# Mutating a nanobody against NrdI

The target is NrdI, the class Ib ribonucleoside-diphosphate reductase assembly flavoprotein from Bacillaceae.

Target sequence: MKIYYYSIAGNIRRFLANCQLDAELLNASTIAAEPFVLVTNTLGFGEVPAPVAAFLRNNHRHLVAVASSGNRNWADNFARSADLISEQYNVPIILKFEMEGTPEDAKYFTERVRCIDETYRVK

Starting nanobody, numbered sequentially along the chain: QVQLQESGGGLVQAGGSLRVSCAASGRTFPLLPPAWFRQAPGKEREFLAAMSLRGRTEYGDSVRGRFTISRDYAKNSVDLQLDGLRPEDTAVYYCAASLSPYIPTRVERYDYWGQGTQVTVSS

Backbone model:
Amino acid sequence: MKIYYYSIAGNIRRFLANCQLDAELLNASTIAAEPFVLVTNTLGFGEVPAPVAAFLRNNHRHLVAVASSGNRNWADNFARSADLISEQYNVPIILKFEMEGTPEDAKYFTERVRCIDETYRVK
Amino acid sequence: QVQLQESGGGLVQAGGSLRVSCAASGRTFPLLPPAWFRQAPGKEREFLAAMSLRGRTEYGDSVRGRFTISRDYAKNSVDLQLDGLRPEDTAVYYCAASLSPYIPTRVERYDYWGQGTQVTVSS
């Protein structure tokens, strides 16, 4: 399963380094040619980063699922970019994690991605 | 798109047991927390049971201790075991699934629904 990510402070890059999964940093020009999972940060008021929104506008047809990092100090805005993306594109949220996540978060995310990959690669 | 289809409903005597099943289709179902609801004629849809992707369960007060939710990822199915049935358990039983990773108890938080299966408990 292909993973595209966006990371401002490096939290998501560090999270994905703890996963044994291929991941590619996206930009507005990135083209998804296969099914993918998105991992993105959330901006301070629960917003989707502009490069992520632009990427999804052109590539959402291949979007399988989303995960987002956030800060629990934002309460209702914690990892809300995942909620917005899920609502807009009708895709499941795998995980909301704090900052770079825990080892348990990485194991869970990796397990879920491998489960879903089996449904796409076998068929 | 995820599609849900319930089966296993029918007529059962008071005190009896029944197992209703939810067959799911769709590649993303392994990422969706499932739930069971029911609706008796003239009543609002009632929460019965839900399960998180990490295996945590939640039950409605009226069925706690009598109903058991279970999930089989290999079969893409979710079952509800109904024990100690009473005439007031007569309803249409619905399978549901959420795009969100936590287990909400409110109807409006579920994104996918089956068409329901009738359970009738005779006195």

The structures and binding changes described here are computational predictions, not experimental observations.

1. Does L99V compromise predicted binding? Yes, severely. In the nanobody's CDR3, Leu99 rests against the target's Asn90, Val91 and Pro92, and its backbone hydrogen-bonds to that of target Ile93. With valine there, the model cannot place the nanobody reliably. Valine is shorter and branches right beside the backbone, so it may fall short of this target loop or disturb the backbone pairing. The starting design remains the parent sequence.

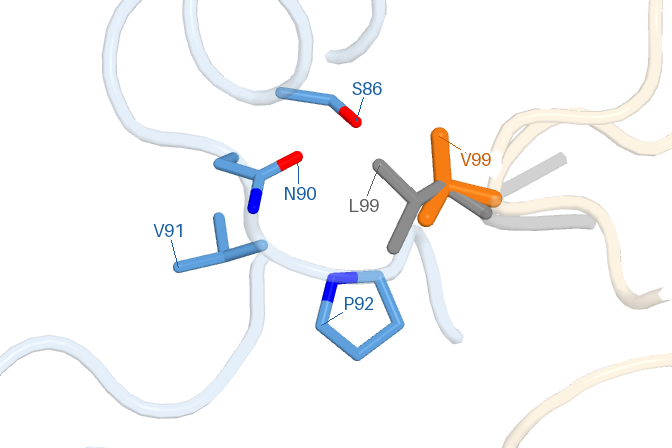
L99V laid onto the parent's pose, with the old side chain in gray, the new one in orange, and target Ser86, Asn90, Val91 and Pro92 in blue. Throughout, dashed lines are the polar contacts of just the one model drawn; the text follows the consensus of the predictions, so the two can differ.

2. Should we expect L31P, L99M and P101F to leave binding intact, or change it? The prediction is a large change for the worse. In the parent, Leu31 of CDR1 nestles among target Pro92, Ile94, Arg112 and Ile116, while in CDR3 Leu99 lies along the target loop and Pro101 meets target Ile93. The variant has no dependable pose. Proline at 31 could both shrink a hydrophobic contact and bend CDR1, but any of the three mutations may be responsible.

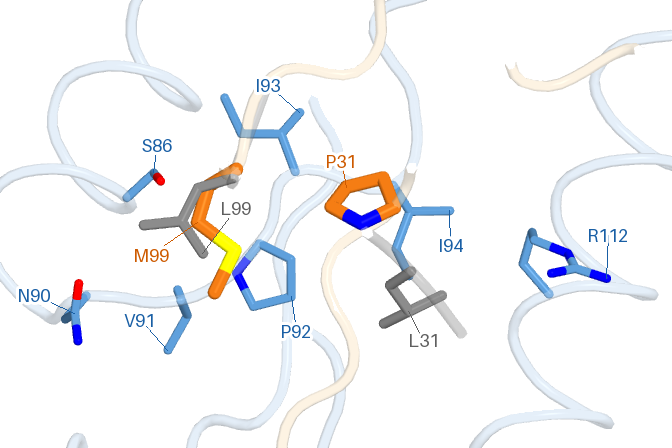
L99M and L31P laid onto the parent's pose, near target Asn90, Pro92, Ile94 and Arg112.

3. Does the S100Q variant enhance binding to NrdI? Yes, predicted binding improves. Ser100 in CDR3 has no lasting contact with the target, whereas the longer glutamine just grazes target Asp83, Ile93 and Lys96. An amide is a reasonable neighbor for those charged side chains because it can both donate and accept hydrogen bonds. The nanobody's Leu53 also gains packing against target Arg112, so part of the benefit may be indirect. S100Q joins the parent sequence.

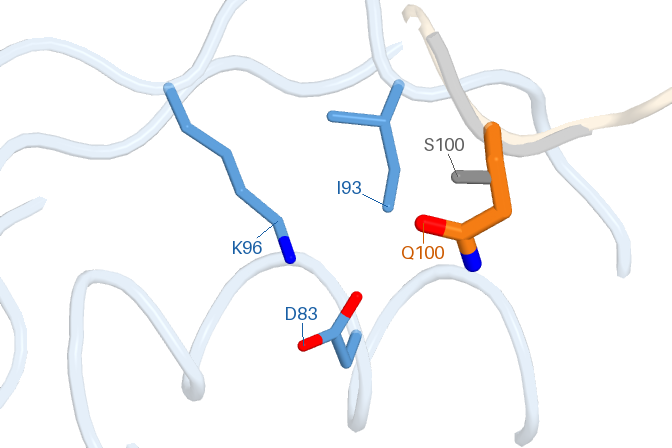
S100Q with target Asp83, Ile93 and Lys96.

4. Is binding preserved in the variant carrying P30T and R54K? No, it is predicted to drop sharply. Pro30 in CDR1 touches target Cys115 and hydrogen-bonds through its backbone to target Arg112. Arg54 in CDR2 forms a salt bridge with target Asp105 and leans on target Tyr108. No trustworthy complex emerges after the swap. Lysine keeps the charge but lacks arginine's broad, flat tip, and threonine gives up proline's rigidity, so either loss could matter.

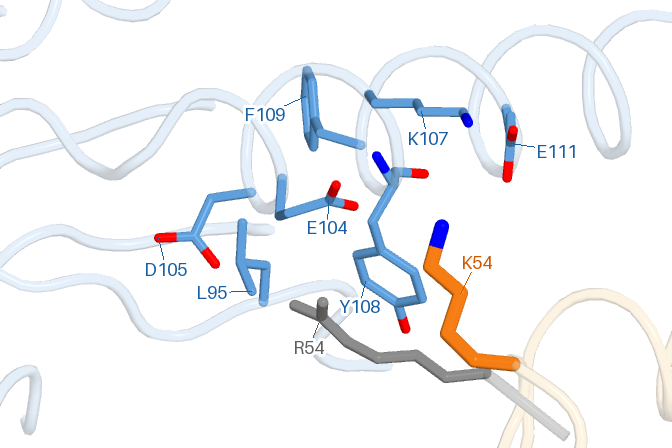
R54K overlaid on the parent's pose, with target residues including Glu104, Asp105 and Tyr108.

5. Do R27I, L53M and L99F compromise binding? Yes, modelled binding is far worse. In CDR1, the parent's Arg27 lies against target Thr119 and Tyr120, with a backbone hydrogen bond to the threonine. Leu53 in CDR2 meets target Tyr108 and Arg112, and Leu99 covers the target loop around Val91. All three replacements are hydrophobic, yet the model finds no convincing way to dock the variant. Shape may count for more than greasiness here, though the individual effects cannot be separated.

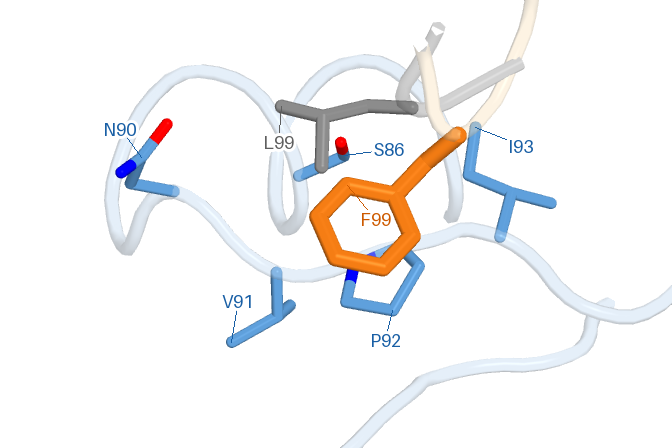
L99F overlaid on the parent's pose, beside target Ser86, Asn90, Val91, Pro92 and Ile93.

6. Would L31I with R54L leave binding as it is, or shift it? Predicted binding shifts a long way downward, and the nanobody's placement becomes uncertain. Leucine at 54 cannot make the salt bridge to target Asp105, and isoleucine's different branching at 31 may fit poorly among target Pro92, Ile94 and Ile116. As in step 4, replacing Arg54 coincides with a large loss, but again another mutation comes with it.

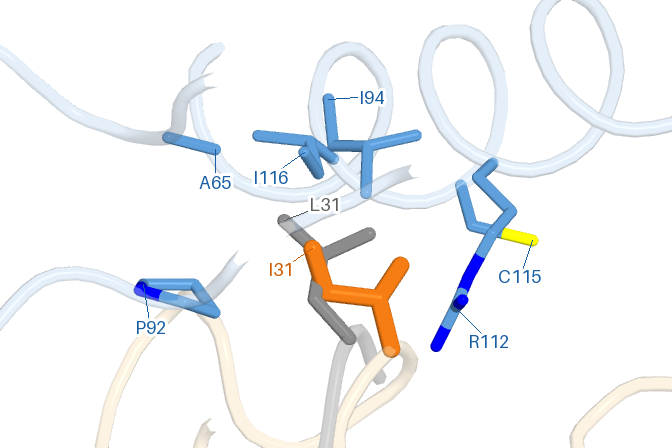
L31I among target Ala65, Pro92, Ile94, Arg112, Cys115 and Ile116.

7. Does combining L99R, V107P and D111N enhance binding? Yes, the model predicts that it does. Arg99 keeps leucine's packing along target Asn90, Val91 and Pro92 and the backbone bond to Ile93, while adding hydrogen bonds to target Ser86 and Asn90. Its long stem seems to stand in for leucine, as valine could not, while its tip reaches polar partners. The nanobody's Gln100 now hydrogen-bonds to target Asp83 and Lys96, although Pro30 loses touch with target Cys115. Positions 107 and 111, also in CDR3, have no stable target contact before or after. Arg99 offers the most visible explanation, but it is not tested alone, and all three mutations enter the parent sequence.

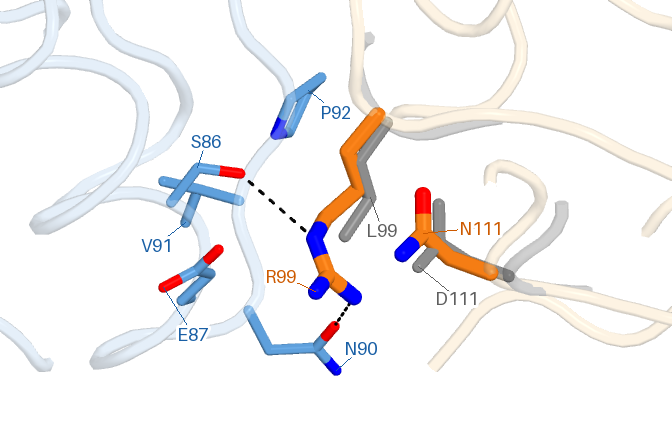
L99R and D111N, with target Ser86, Glu87, Asn90, Val91 and Pro92.

8. Is binding preserved with R109K? Yes, it is essentially unchanged in the prediction. Neither arginine nor lysine at this CDR3 position engages the target consistently, and the positive charge is retained, so the interface probably has little to respond to. The mutation is not carried forward.

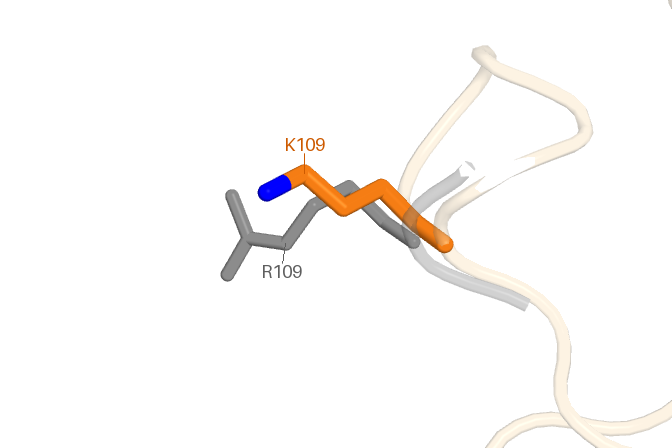
R109K, with no target residue close enough to draw.

9. Does E58D weaken binding? No, predicted binding is intact. The mutation shortens an acidic CDR2 side chain by one carbon, and neither version holds a contact with NrdI, which likely explains the indifference. The parent sequence keeps Glu58.

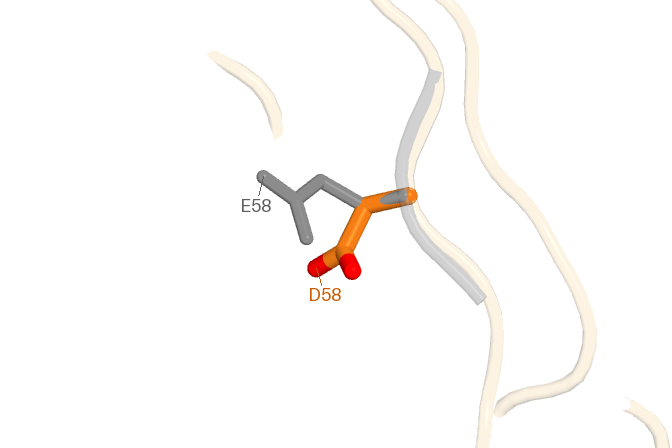
E58D, with no target residue within drawing range.

10. Should T28S and L53V leave binding intact, or alter it? They are predicted to alter it, much for the worse. In CDR1, Ser28 still touches target Pro92, as threonine does in the parent. In CDR2, Val53 keeps the contact with target Tyr108 but loses leucine's contact with Arg112. The shorter reach at 53 is a plausible cause, although the visible change is modest for so large a drop and the methyl group lost at 28 may also count.

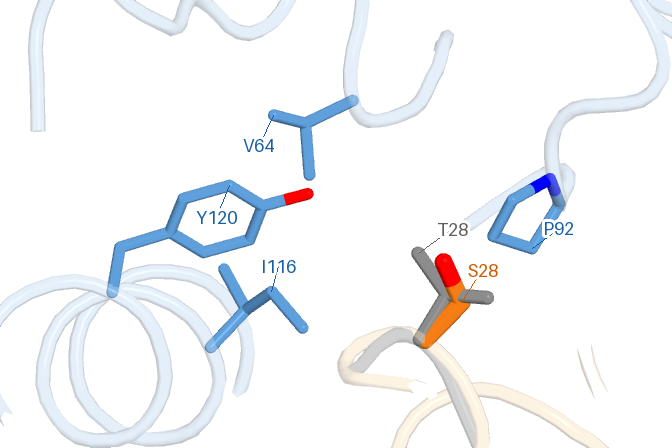
T28S with target Val64, Pro92, Ile116 and Tyr120.

11. Does the Y102R variant enhance binding to NrdI? No, computed binding is about the same. Tyr102 in CDR3 only brushes target Lys96, and arginine finds no steady partner in its place. That glancing contact apparently contributes little in this parent, which stays as it is.

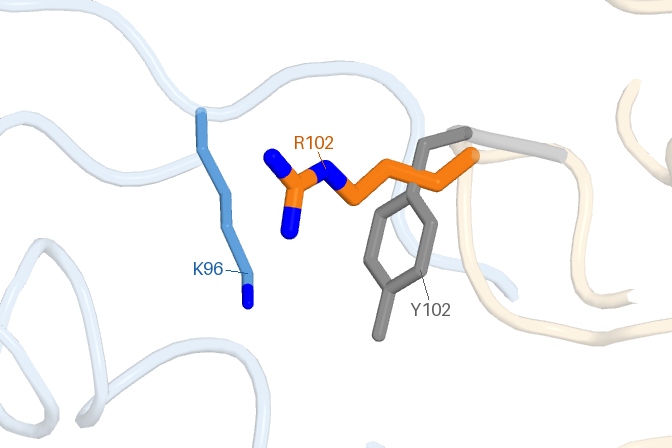
Y102R with target Lys96.

12. Is binding preserved when P33A is paired with E58D? Yes, the prediction hardly moves. Neither position 33 in CDR1 nor position 58 in CDR2 has a persistent target contact, before or after. The nanobody's framework residue Tyr73 comes to rest against target Arg112, but with no evident net benefit. Neither mutation is adopted at this step.

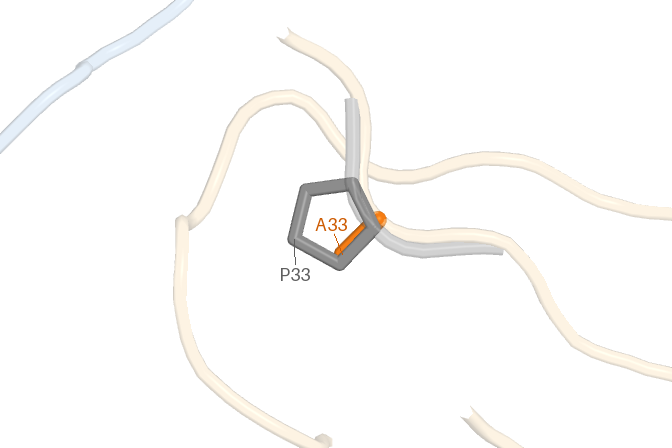
P33A, with no target residue near enough to show.

13. Do R54V, P101I and Y112W compromise binding? Yes, the predicted loss is large. Each replaces an interface residue: Arg54 pairs with target Asp105, Pro101 sits against target Ile93, and Tyr112 in CDR3 hydrogen-bonds to target Asn90. Valine has no charge, isoleucine lacks proline's backbone constraint, and tryptophan has no hydroxyl. The variant's pose is too uncertain to show which difference matters most.

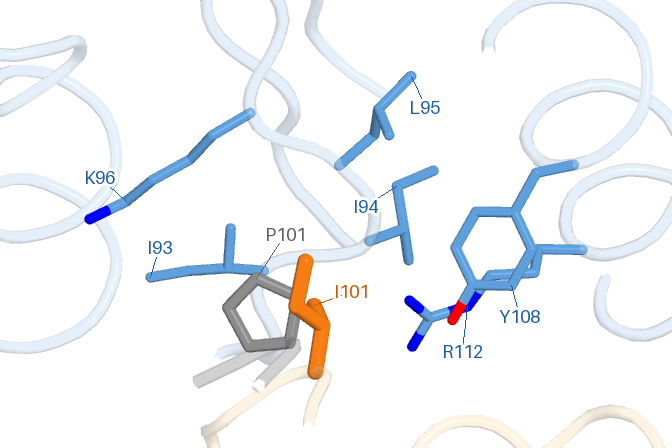
P101I with target residues including Ile93, Ile94, Leu95 and Lys96.

14. Should we expect binding to hold steady with L31F and L53D, or to change? To change, with a steep predicted decline. Phe31 contacts Arg112, Cys115 and Ile116 on the target helix but gives up leucine's hold on Pro92 and Ile94 in the target loop, suggesting that the ring fits poorly between the two. Asp53 hydrogen-bonds to target Tyr108, replacing leucine's packing against Tyr108 and Arg112. The nanobody's Arg27 also loses its backbone bond to target Thr119. The new contacts seem a poor trade for the old ones.

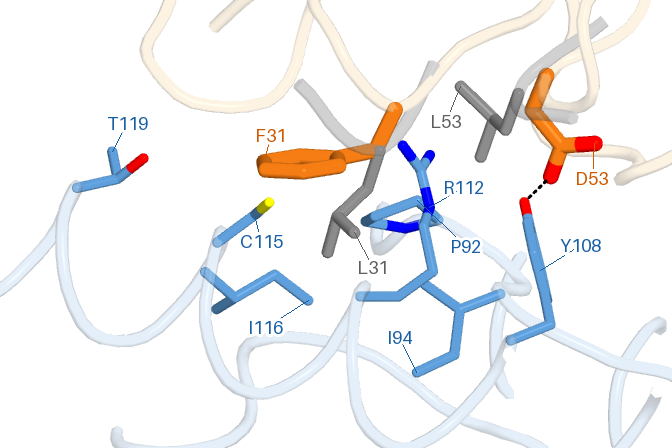
L31F and L53D near target Pro92, Ile94, Tyr108, Arg112 and Ile116.

15. Does P33A together with P104G enhance binding? Yes, predicted binding is stronger. Neither position 33 in CDR1 nor position 104 in CDR3 makes a steady target contact, so the effect is presumably indirect, perhaps from loops relaxing once their prolines are gone. The nanobody's Leu53 and Pro101 both gain packing against target Ile94, and Tyr73 meets target Arg112, while Gln100 loses its hydrogen bond to target Lys96. P33A and the Tyr73 contact also appear in step 12 without a gain, which points toward P104G or the combination. Both mutations are kept.

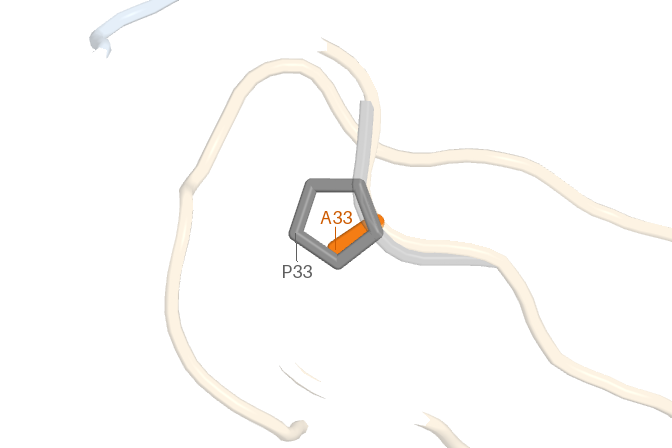
P33A, with no target residue close enough to include.

The best design is the one from step 15. It carries P33A, L99R, S100Q, P104G, V107P and D111N, has a confidently modelled interface, and is predicted to bind far better than the starting nanobody.

Final sequence: QVQLQESGGGLVQAGGSLRVSCAASGRTFPLLAPAWFRQAPGKEREFLAAMSLRGRTEYGDSVRGRFTISRDYAKNSVDLQLDGLRPEDTAVYYCAASRQPYIGTRPERYNYWGQGTQVTVSS

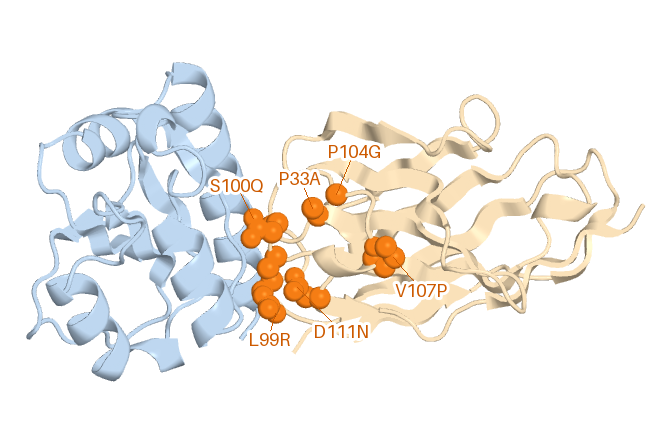
The whole final complex, with the target in pale blue, the nanobody in pale orange, and side chains that differ from the start as orange spheres.

So what does NrdI want from a binder? The predictions favor close hydrophobic packing across the target's loop from Asn90 to Ile94 and the helix bearing Tyr108, Arg112 and Ile116. Leucines at nanobody positions 31 and 53 each bridge the two in the final model, supported by Thr28, Pro30, Leu32 and Pro101.

Around that core, they favor long polar side chains. Arg54 pairs with target Asp105, Gln100 reaches target Asp83, and Arg99 combines packing with a hydrogen bond to target Asn90. Backbone hydrogen bonds from nanobody positions 27, 30 and 99 help hold the arrangement, and in the final model Tyr73 and Tyr102 also bond to target Arg112 and the backbone of Lys96, respectively.

The clearest thing to avoid is valine at 99, which is very damaging to predicted binding on its own. Every variant that replaces Leu31, Leu53, Arg54 or Pro101 also fares far worse, although always with other mutations present. The predictions favor keeping those residues, even over similar-looking substitutes, while allowing more freedom at positions away from the contact surface, such as 33, 58, 104 and 109.